A binder for this site on the tail protein has to satisfy two kinds of chemistry at once. The strands and loops offer only small hydrophobic patches, set among charged side chains and backbone groups that need hydrogen-bond partners once water is displaced. All structures and binding outcomes here are computed predictions, and none has been measured in an experiment.

The target sequence is: MNARIPIGNVMGAQKISRLNEQFKVKLGTWWEFEHIRKGLSIDKWEQGNVCTAQGLNHMLDVVFHAVTAIATWYIGIFEDNVTPSDGTTYAVPVFTECSAYTEAARVAYVEAAAGSKSITNSASKATFTMNGTKTIYGAALFGGGTDPTVISNTAGGGTIFAASKFALSKSVVATDVLLVTCTITLADV

The starting design, a 64-residue minibinder, is: QYSFDELYNPDYESIGFTKADVKALFDKHDKNGDGFLTEAENEAFAKDVNAEIDKHVEELEKQQ

Predicted structure:
């Protein structure tokens, strides 16, 4: 009886299945928005979005390639109907950033320490006090470069970590407030 | 590309903008009636939604 059991095939299939499970890791952003008019919460919405290749590469380089981490991050909002992709970069963001708010800069991302594989600014939300009539289409998370606080700056080799276009654009008027929460999660899937 | 369920926000009820009212605006822009809005149709729908929000907020203010 010379029947061969193809041990390599059985072990190969089992190893491939385990490797696929081990490498199913998803990093994503969850954005929460609130629109306040004259002290009333008139809209709240949330959505998931992908991170950019630029942002994910920065994380990998910081942890595994001895790159100096970007220490501070900032949220900006954009005012044209553009859908960011994983290829969106700080140098070529493809959107027009909105400056029609009283805060003099991109608004600081004030995060708490990571917990449960997640990091968020939910305890200190980014606040945009609108000072004009605009249509807002989304938000993005900026860091690095020579001056990431400057609205519409694209210089100095900065990083957009993630960007989120709303499913519905939002019309704002002066004195409206937009609150922006960005939660970043790394999870096995 | 965009379904009604994806675009409807139940928080609109808090300002008196009912689901039926939102659905009527959605259907107005759903030209082929397939239950989905194209990107261009969604942009026009968003403008109508924002205008209705403004009206409902204004009505709430008059009740104050």
């Amino acid at each position: 009886m010379n029947a061969r059991i193809p041990i390599g095939n059985v072990m190969g299939a089992q190893k491939i299945s385990r490797l696929n499970e081990q490498f199913k890791v998803k990093l994503g952003t969850w954005w929460e928005f609130e629109h306040i008019r004259k002290g009333l919460s008139i809209d709240k919405w949330e959505q998931g979005n992908v991170c950019t290749a630029q942002g994910l590469n920065h994380m990998l380089d910081v942890v595994f390639h001895a790159v100096t981490a970007i220490a501070t991050w900032y949220i900006g909002i954009f005012e044209d109907n553009v859908t960011p992709s994983d290829g969106t970069t700080y140098a070529v963001p493809v959107f027009t950033e909105c400056s029609a708010y009283t805060e003099a800069a991109r608004v600081a991302y004030v995060e708490a320490a990571a917990g449960s594989k997640s990091i968020t600014n939910s305890a200190s939300k980014a606040t945009f006090t609108m000072n004009g009539t605009k249509t807002i289409y989304g938000a993005a998370l900026f860091g690095g470069g020579t001056d990431p606080t400057v609205i519409s700056n694209t210089a100095g080799g900065g990083t957009i970590f993630a960007a989120s276009k709303f499913a519905l654009s939002k019309s704002v008027v002066a004195t409206d407030v937009l609150l922006v929460t960005c939660t970043i999660t790394l999870a096995d899937v | 590309q965009y379904s009604f369920d994806e675009l409807y926000n139940p928080d609109y009820e808090s300002i008196g903008f009912t689901k039926a009212d939102v659905k009527a605006l959605f259907d107005k822009h759903d030209k082929n009636g397939d239950g989905f809005l194209t990107e261009a149709e969604n942009e026009a729908f968003a403008k109508d939604v924002n205008a209705e929000i403004d009206k409902h907020v204004e009505e709430l203010e008059k009740q104050q």

Each variant is made from the best design so far, called the template, and compared with it. Mutations always refer to the binder.

What follows from Asp11Arg+Ile15Ala+Ile53Ala+Asp54Glu? In the binder's first helix, Asp11 grazes target Lys44 and Ile15 rests against target Ile42. In its third, Ile53 brushes target Ile42 and Asp43, while Asp54 forms a salt bridge with target Arg37.

Predicted affinity decreases sharply, and the binder cannot be placed reliably. Trimming two isoleucines plausibly removes useful hydrophobic surface, but the four effects cannot be separated.

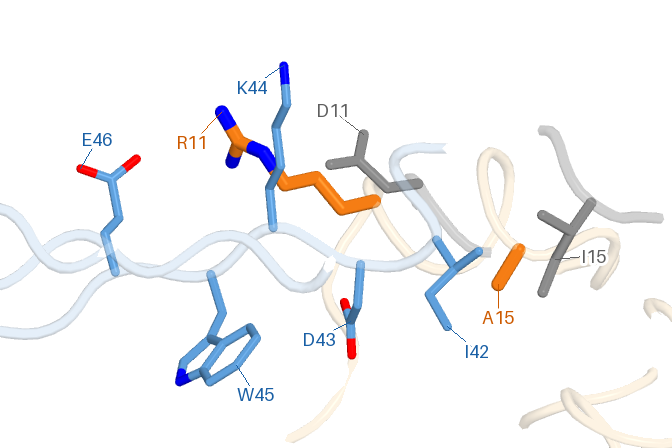
Asp11Arg and Ile15Ala are overlaid on the template's pose, with old side chains gray, new ones orange, and target Ile42, Asp43, Lys44, Trp45 and Glu46 blue. These views use one predicted model apiece and draw its polar contacts as dashes; the text counts only contacts that most of the models share.

How does Asn50Asp fare? Binder Asn50, in the third helix, hydrogen-bonds to the backbone of target Ser169 and Ser171 and lies against Ser171.

The mutation is predicted to be strongly deleterious, leaving no dependable bound structure. Aspartate has nearly the shape of asparagine, but it is charged and its side chain cannot donate a hydrogen bond. The target backbone probably needs that donor.

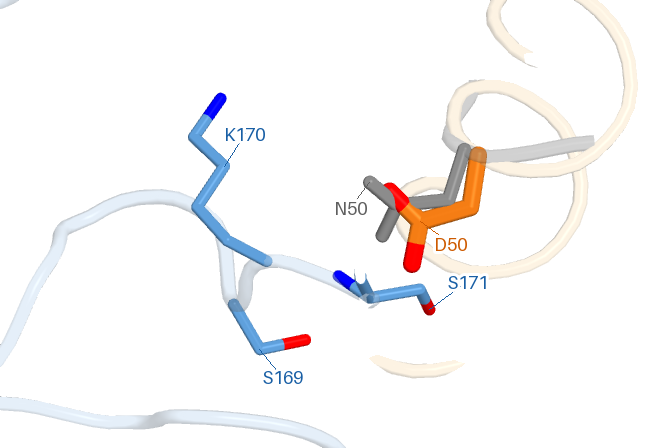
Asn50Asp is laid onto the template's pose beside target Ser169, Lys170 and Ser171.

What does Ser14Leu do at a first-helix position that only skims target Ser41?

It is predicted to weaken binding greatly, and the binder's placement becomes uncertain. So faint an original contact explains little, though the position may be unsuited to a bulky nonpolar group.

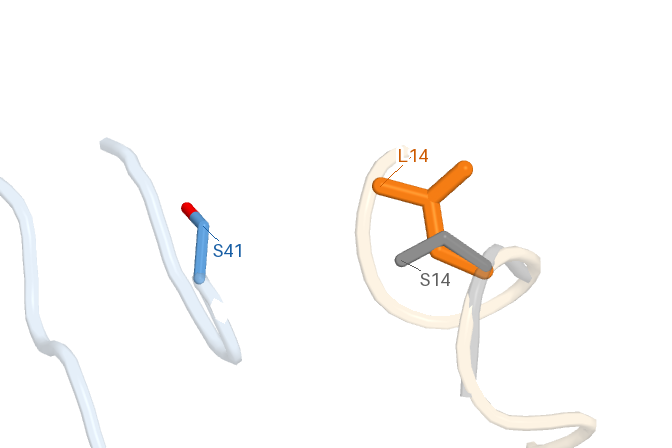
Ser14Leu is superimposed on the template's pose near target Ser41.

Binder Leu7 sits in a loop, nestled against target Ala167 and Leu168. What is the effect of Leu7Tyr?

This variant is far inferior by the score and yields no trustworthy complex. The longer, rigid, hydroxyl-tipped ring may fit this small nonpolar patch less well than leucine.

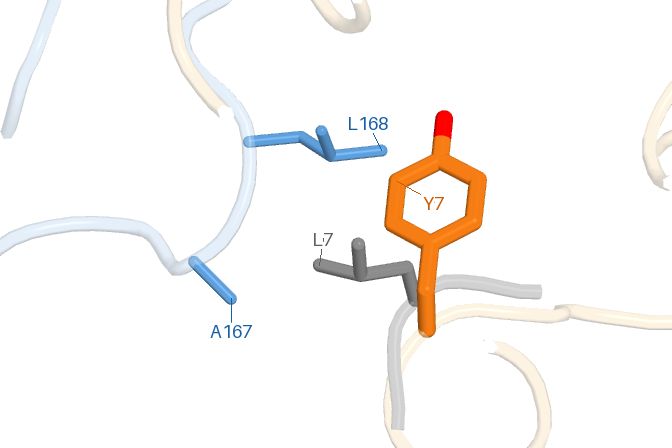
Leu7Tyr appears on the template's pose with target Ala167 and Leu168.

What happens with Leu7Phe+Glu43Lys+Asn50Asp+Val57Tyr? Binder Leu7 and Asn50 make the contacts described above. In the third helix, Glu43 touches and hydrogen-bonds to target Tyr137, and Val57 leans on target Ile42.

Predicted affinity decreases steeply, with no clear binding arrangement. Asn50Asp does comparable damage alone and could account for the result, so little can be inferred about the other three.

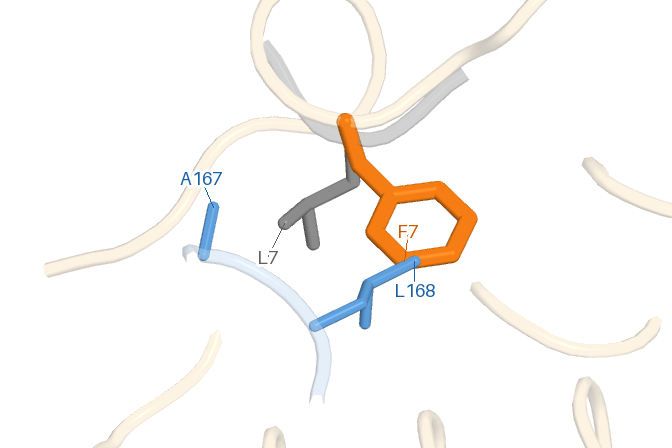
Leu7Phe is overlaid on the template's pose next to target Ala167 and Leu168.

How does the design respond to Ala46Ser, where the third-helix alanine lightly touches target Leu168 and Ser169?

The mutation is predicted to be beneficial, and this variant becomes the template. Binder Ser46 settles against target Leu168 and hydrogen-bonds to the backbone of Ser169. The hydroxyl likely supplies a polar partner while adding little bulk.

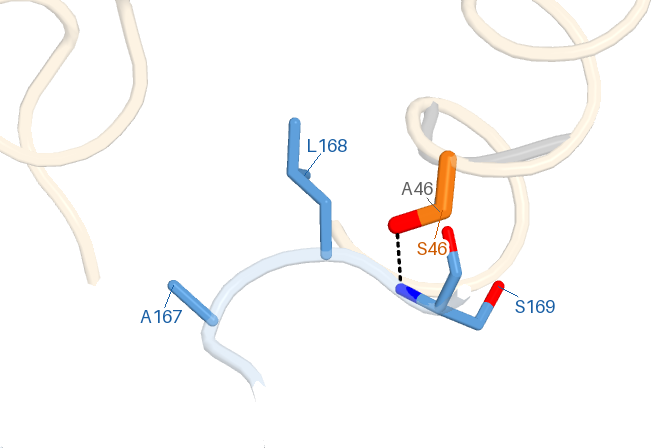
Ala46Ser is shown with target Ala167, Leu168 and Ser169, the old binder laid onto the new pose.

What comes of Glu6Gln+Asn9Ser+Asp11Thr+Glu43Asp? In the template's loop, Glu6 grazes target Arg4 and Ile5, while Asn9 rests on Arg4 and hydrogen-bonds to target Asp43 and the Lys44 backbone. Binder Asp11 touches Lys44 and bonds to its backbone, but lies near the like charge of target Asp43. Binder Glu43 still meets target Tyr137.

Predicted affinity increases, and all four mutations are carried forward. Gln6 has no lasting contact, Ser9 keeps both hydrogen bonds, Thr11 lies along target Ser41, Ile42 and Asp43, and binder Asp43 hydrogen-bonds to target Asn81. Elsewhere, binder Tyr12 gains a hydrogen bond to target Asp43, Ser14 gains one to the target Ser41 backbone, and Ile15 comes against target Ile42. Binder Ser46 loses its backbone bond and Val57 leaves Ile42. Relief of charge repulsion may let the first helix seat better, although no single mutation can take the credit.

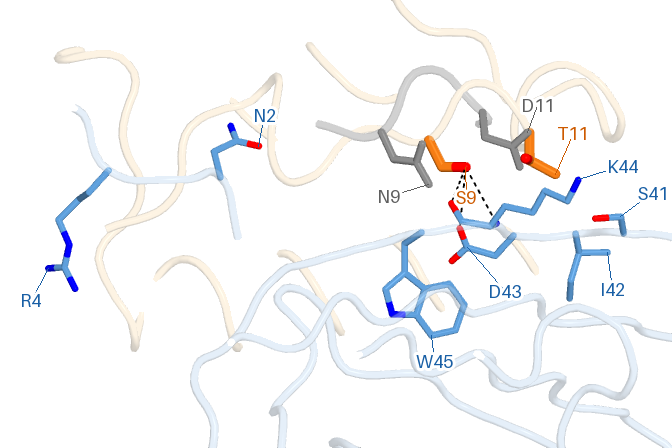
Asp11Thr and Asn9Ser are drawn among target residues including Arg4, Ser41, Ile42, Asp43 and Lys44.

Where does Tyr2Met+Thr11Leu lead? Binder Tyr2, in a loop, covers target Ala167, and Thr11 contacts the target strand from Ser41 to Asp43.

The pair is predicted to weaken binding severely. Met2 scarcely reaches Ala167. Leu11 adds contact with target Lys44, yet binder Ser9 and Ser14 lose their bonds to the target backbone, and Ile15 parts from target Ile42. The larger leucine may wedge the helix away, and losing the aromatic ring may also matter.

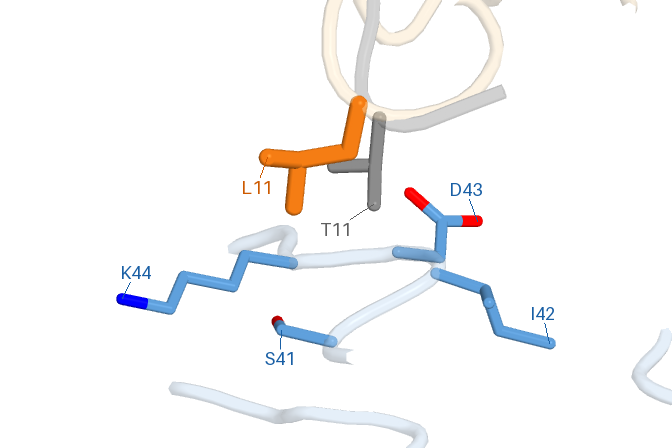
Thr11Leu faces target Ser41, Ile42, Asp43 and Lys44.

What is expected of Tyr12Met+Ile15Lys? In the first helix, Tyr12 lies against target Asp43 and hydrogen-bonds to it, while Ile15 meets target Ile42.

By the score, the variant is greatly inferior. Met12 only brushes target Asp43 and Leu168, and Lys15 finds no stable partner. Binder Ser9 loses its bond to target Asp43 and Thr11 leaves target Ser41 and Ile42, although binder Asp43 gains a bond to target Tyr137. Removing a donor and a hydrophobic contact together probably loosens this helix.

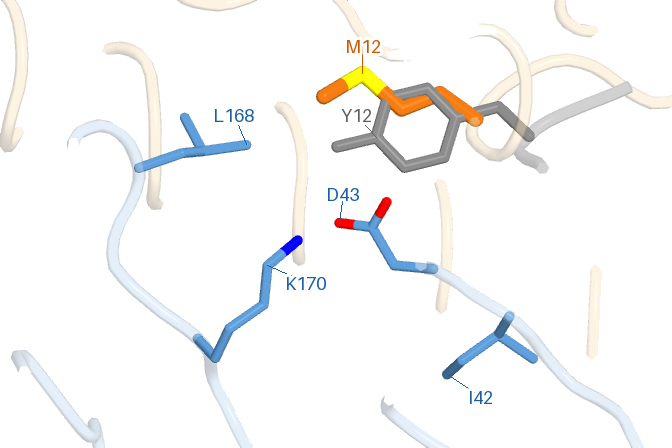
Tyr12Met is shown with target Ile42, Asp43, Leu168 and Lys170.

How does Thr11Pro compare with the template, whose threonine rests on target Ser41, Ile42 and Asp43?

Predicted affinity decreases. Pro11 keeps Ile42 and Asp43 but trades Ser41 for target Lys44. Proline lacks both a hydroxyl and a backbone NH, so the position may prefer threonine's combination of small size and uncharged polarity.

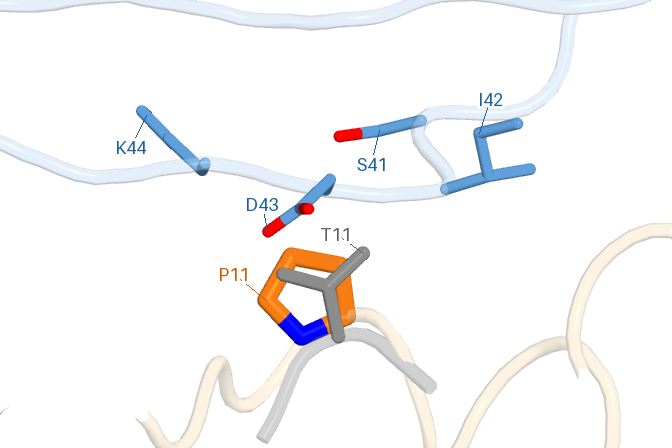
Thr11Pro sits beside target Ser41, Ile42, Asp43 and Lys44.

What results from Thr11Met+Asp43Lys+Ser46Gln+Asn50Asp? Binder Thr11 lies on the same strand, binder Asp43 bonds to target Asn81, and Ser46 touches target Leu168. Binder Asn50 holds the backbone of target Ser169 and Ser171 while contacting Lys170 and Ser171.

The combination is predicted to be highly deleterious, and no convincing complex emerges. Asn50Asp is again a likely cause, though the three longer side chains could also crowd the interface.

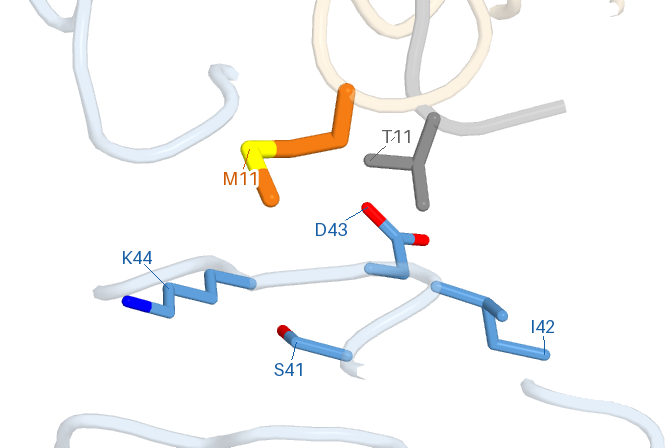
Thr11Met is drawn with target Ser41, Ile42, Asp43 and Lys44.

What does Ser14Asn+Val22Phe bring about? Binder Ser14 hydrogen-bonds to the backbone of target Ser41, whereas Val22, in the second helix, has no consistent target contact.

This variant is superior by the score and becomes the template. Asn14 preserves the backbone bond, Phe22 reaches target Leu168, and Thr11 adds contact with target Lys44. Fuller burial of Leu168 is a plausible reason, but neither mutation is tested alone.

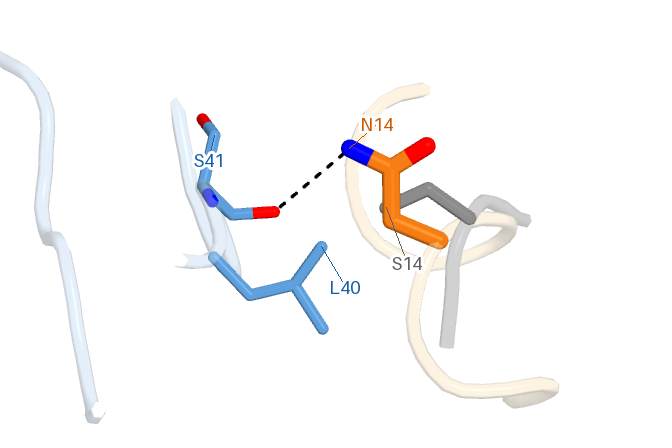
Ser14Asn appears next to target Leu40 and Ser41.

How does Tyr2Phe affect the design, given that the tyrosine lies over target Ala167?

It is predicted to be about neutral, so the template keeps tyrosine. Phe2 makes the same contact, suggesting that the ring does the packing and the hydroxyl is dispensable.

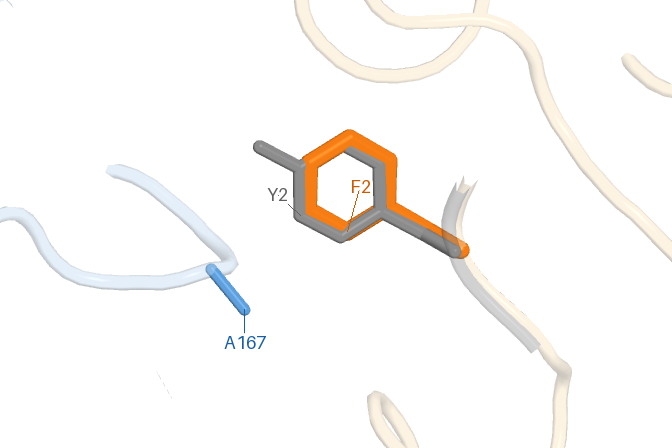
Tyr2Phe is shown beside target Ala167.

Binder Ile15 presses against target Ile42. What is the consequence of Ile15Val?

Predicted affinity is essentially unchanged, and isoleucine stays. Val15 still reaches Ile42, so a slightly smaller branched hydrophobic side chain appears sufficient.

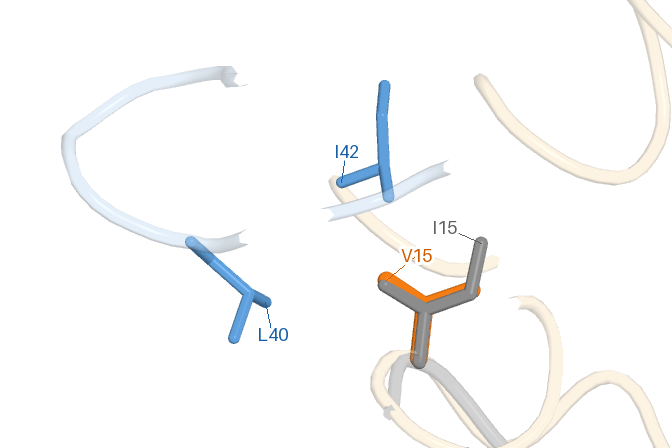
Ile15Val is drawn with target Leu40 and Ile42.

What happens when Tyr12Asp replaces the ring that touches and hydrogen-bonds to target Asp43?

The mutation is predicted to weaken binding drastically. Asp12 puts a negative charge next to target Asp43, and renewed contact between binder Val57 and target Ile42 does not compensate. Exchanging a hydrogen bond and ring packing for repulsion is the likely cause.

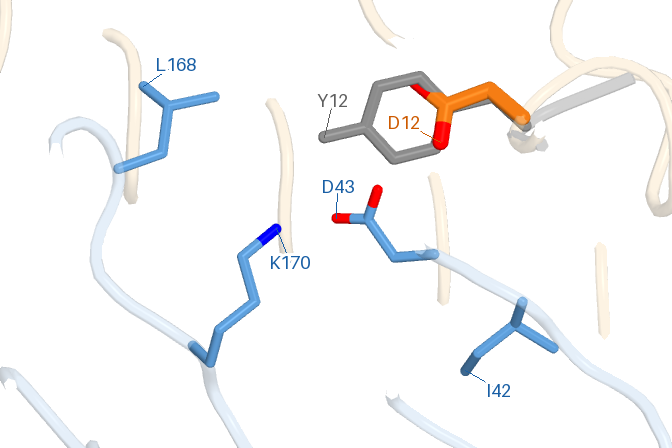
Tyr12Asp lies among target Ile42, Asp43, Leu168 and Lys170.

The best design overall carries Glu6Gln+Asn9Ser+Asp11Thr+Ser14Asn+Val22Phe+Glu43Asp+Ala46Ser. It is far superior to the start by the score, and its interface is predicted with confidence.

Its sequence is: QYSFDQLYSPTYENIGFTKADFKALFDKHDKNGDGFLTEAENDAFSKDVNAEIDKHVEELEKQQ

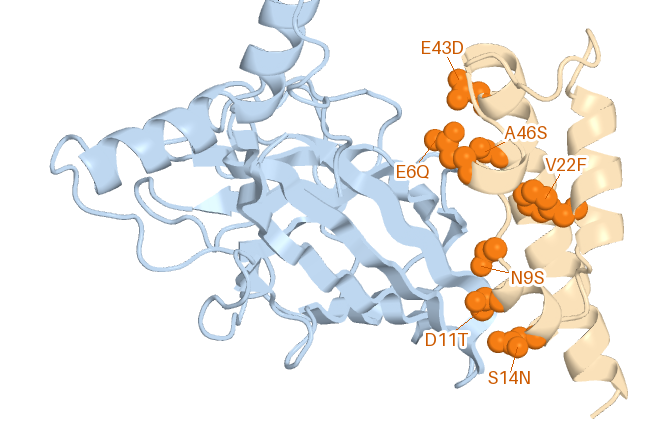
The whole final complex shows the target in pale blue and the binder in pale orange, with side chains that differ from the start as orange spheres.

The predictions favor a binder that covers two regions of this target. Around target Ala167 and Leu168, they favor an aromatic ring at binder position 2 and leucine at 7, accompanied in the best design by Phe22, Phe45 and a small serine at 46. The adjoining target backbone takes hydrogen bonds from neutral amides, binder Asn42 at Ala167 and Asn50 at Ser169 and Ser171.

Along target Ser41 to Lys44, they favor compact, uncharged polar residues at binder positions 9, 11 and 14, tyrosine at 12, and isoleucine or valine at 15. Binder Glu39, Asp54 and Glu61 add salt bridges to target Lys165, Arg37 and Lys38 respectively, though their individual value is untested.

The clearest things to avoid, by these predictions, are aspartate at binder position 12 or 50, tyrosine at 7, leucine at 14 and proline at 11. Long side chains at 11, and alanine or lysine at 15, are also suspect, but appear only alongside other mutations.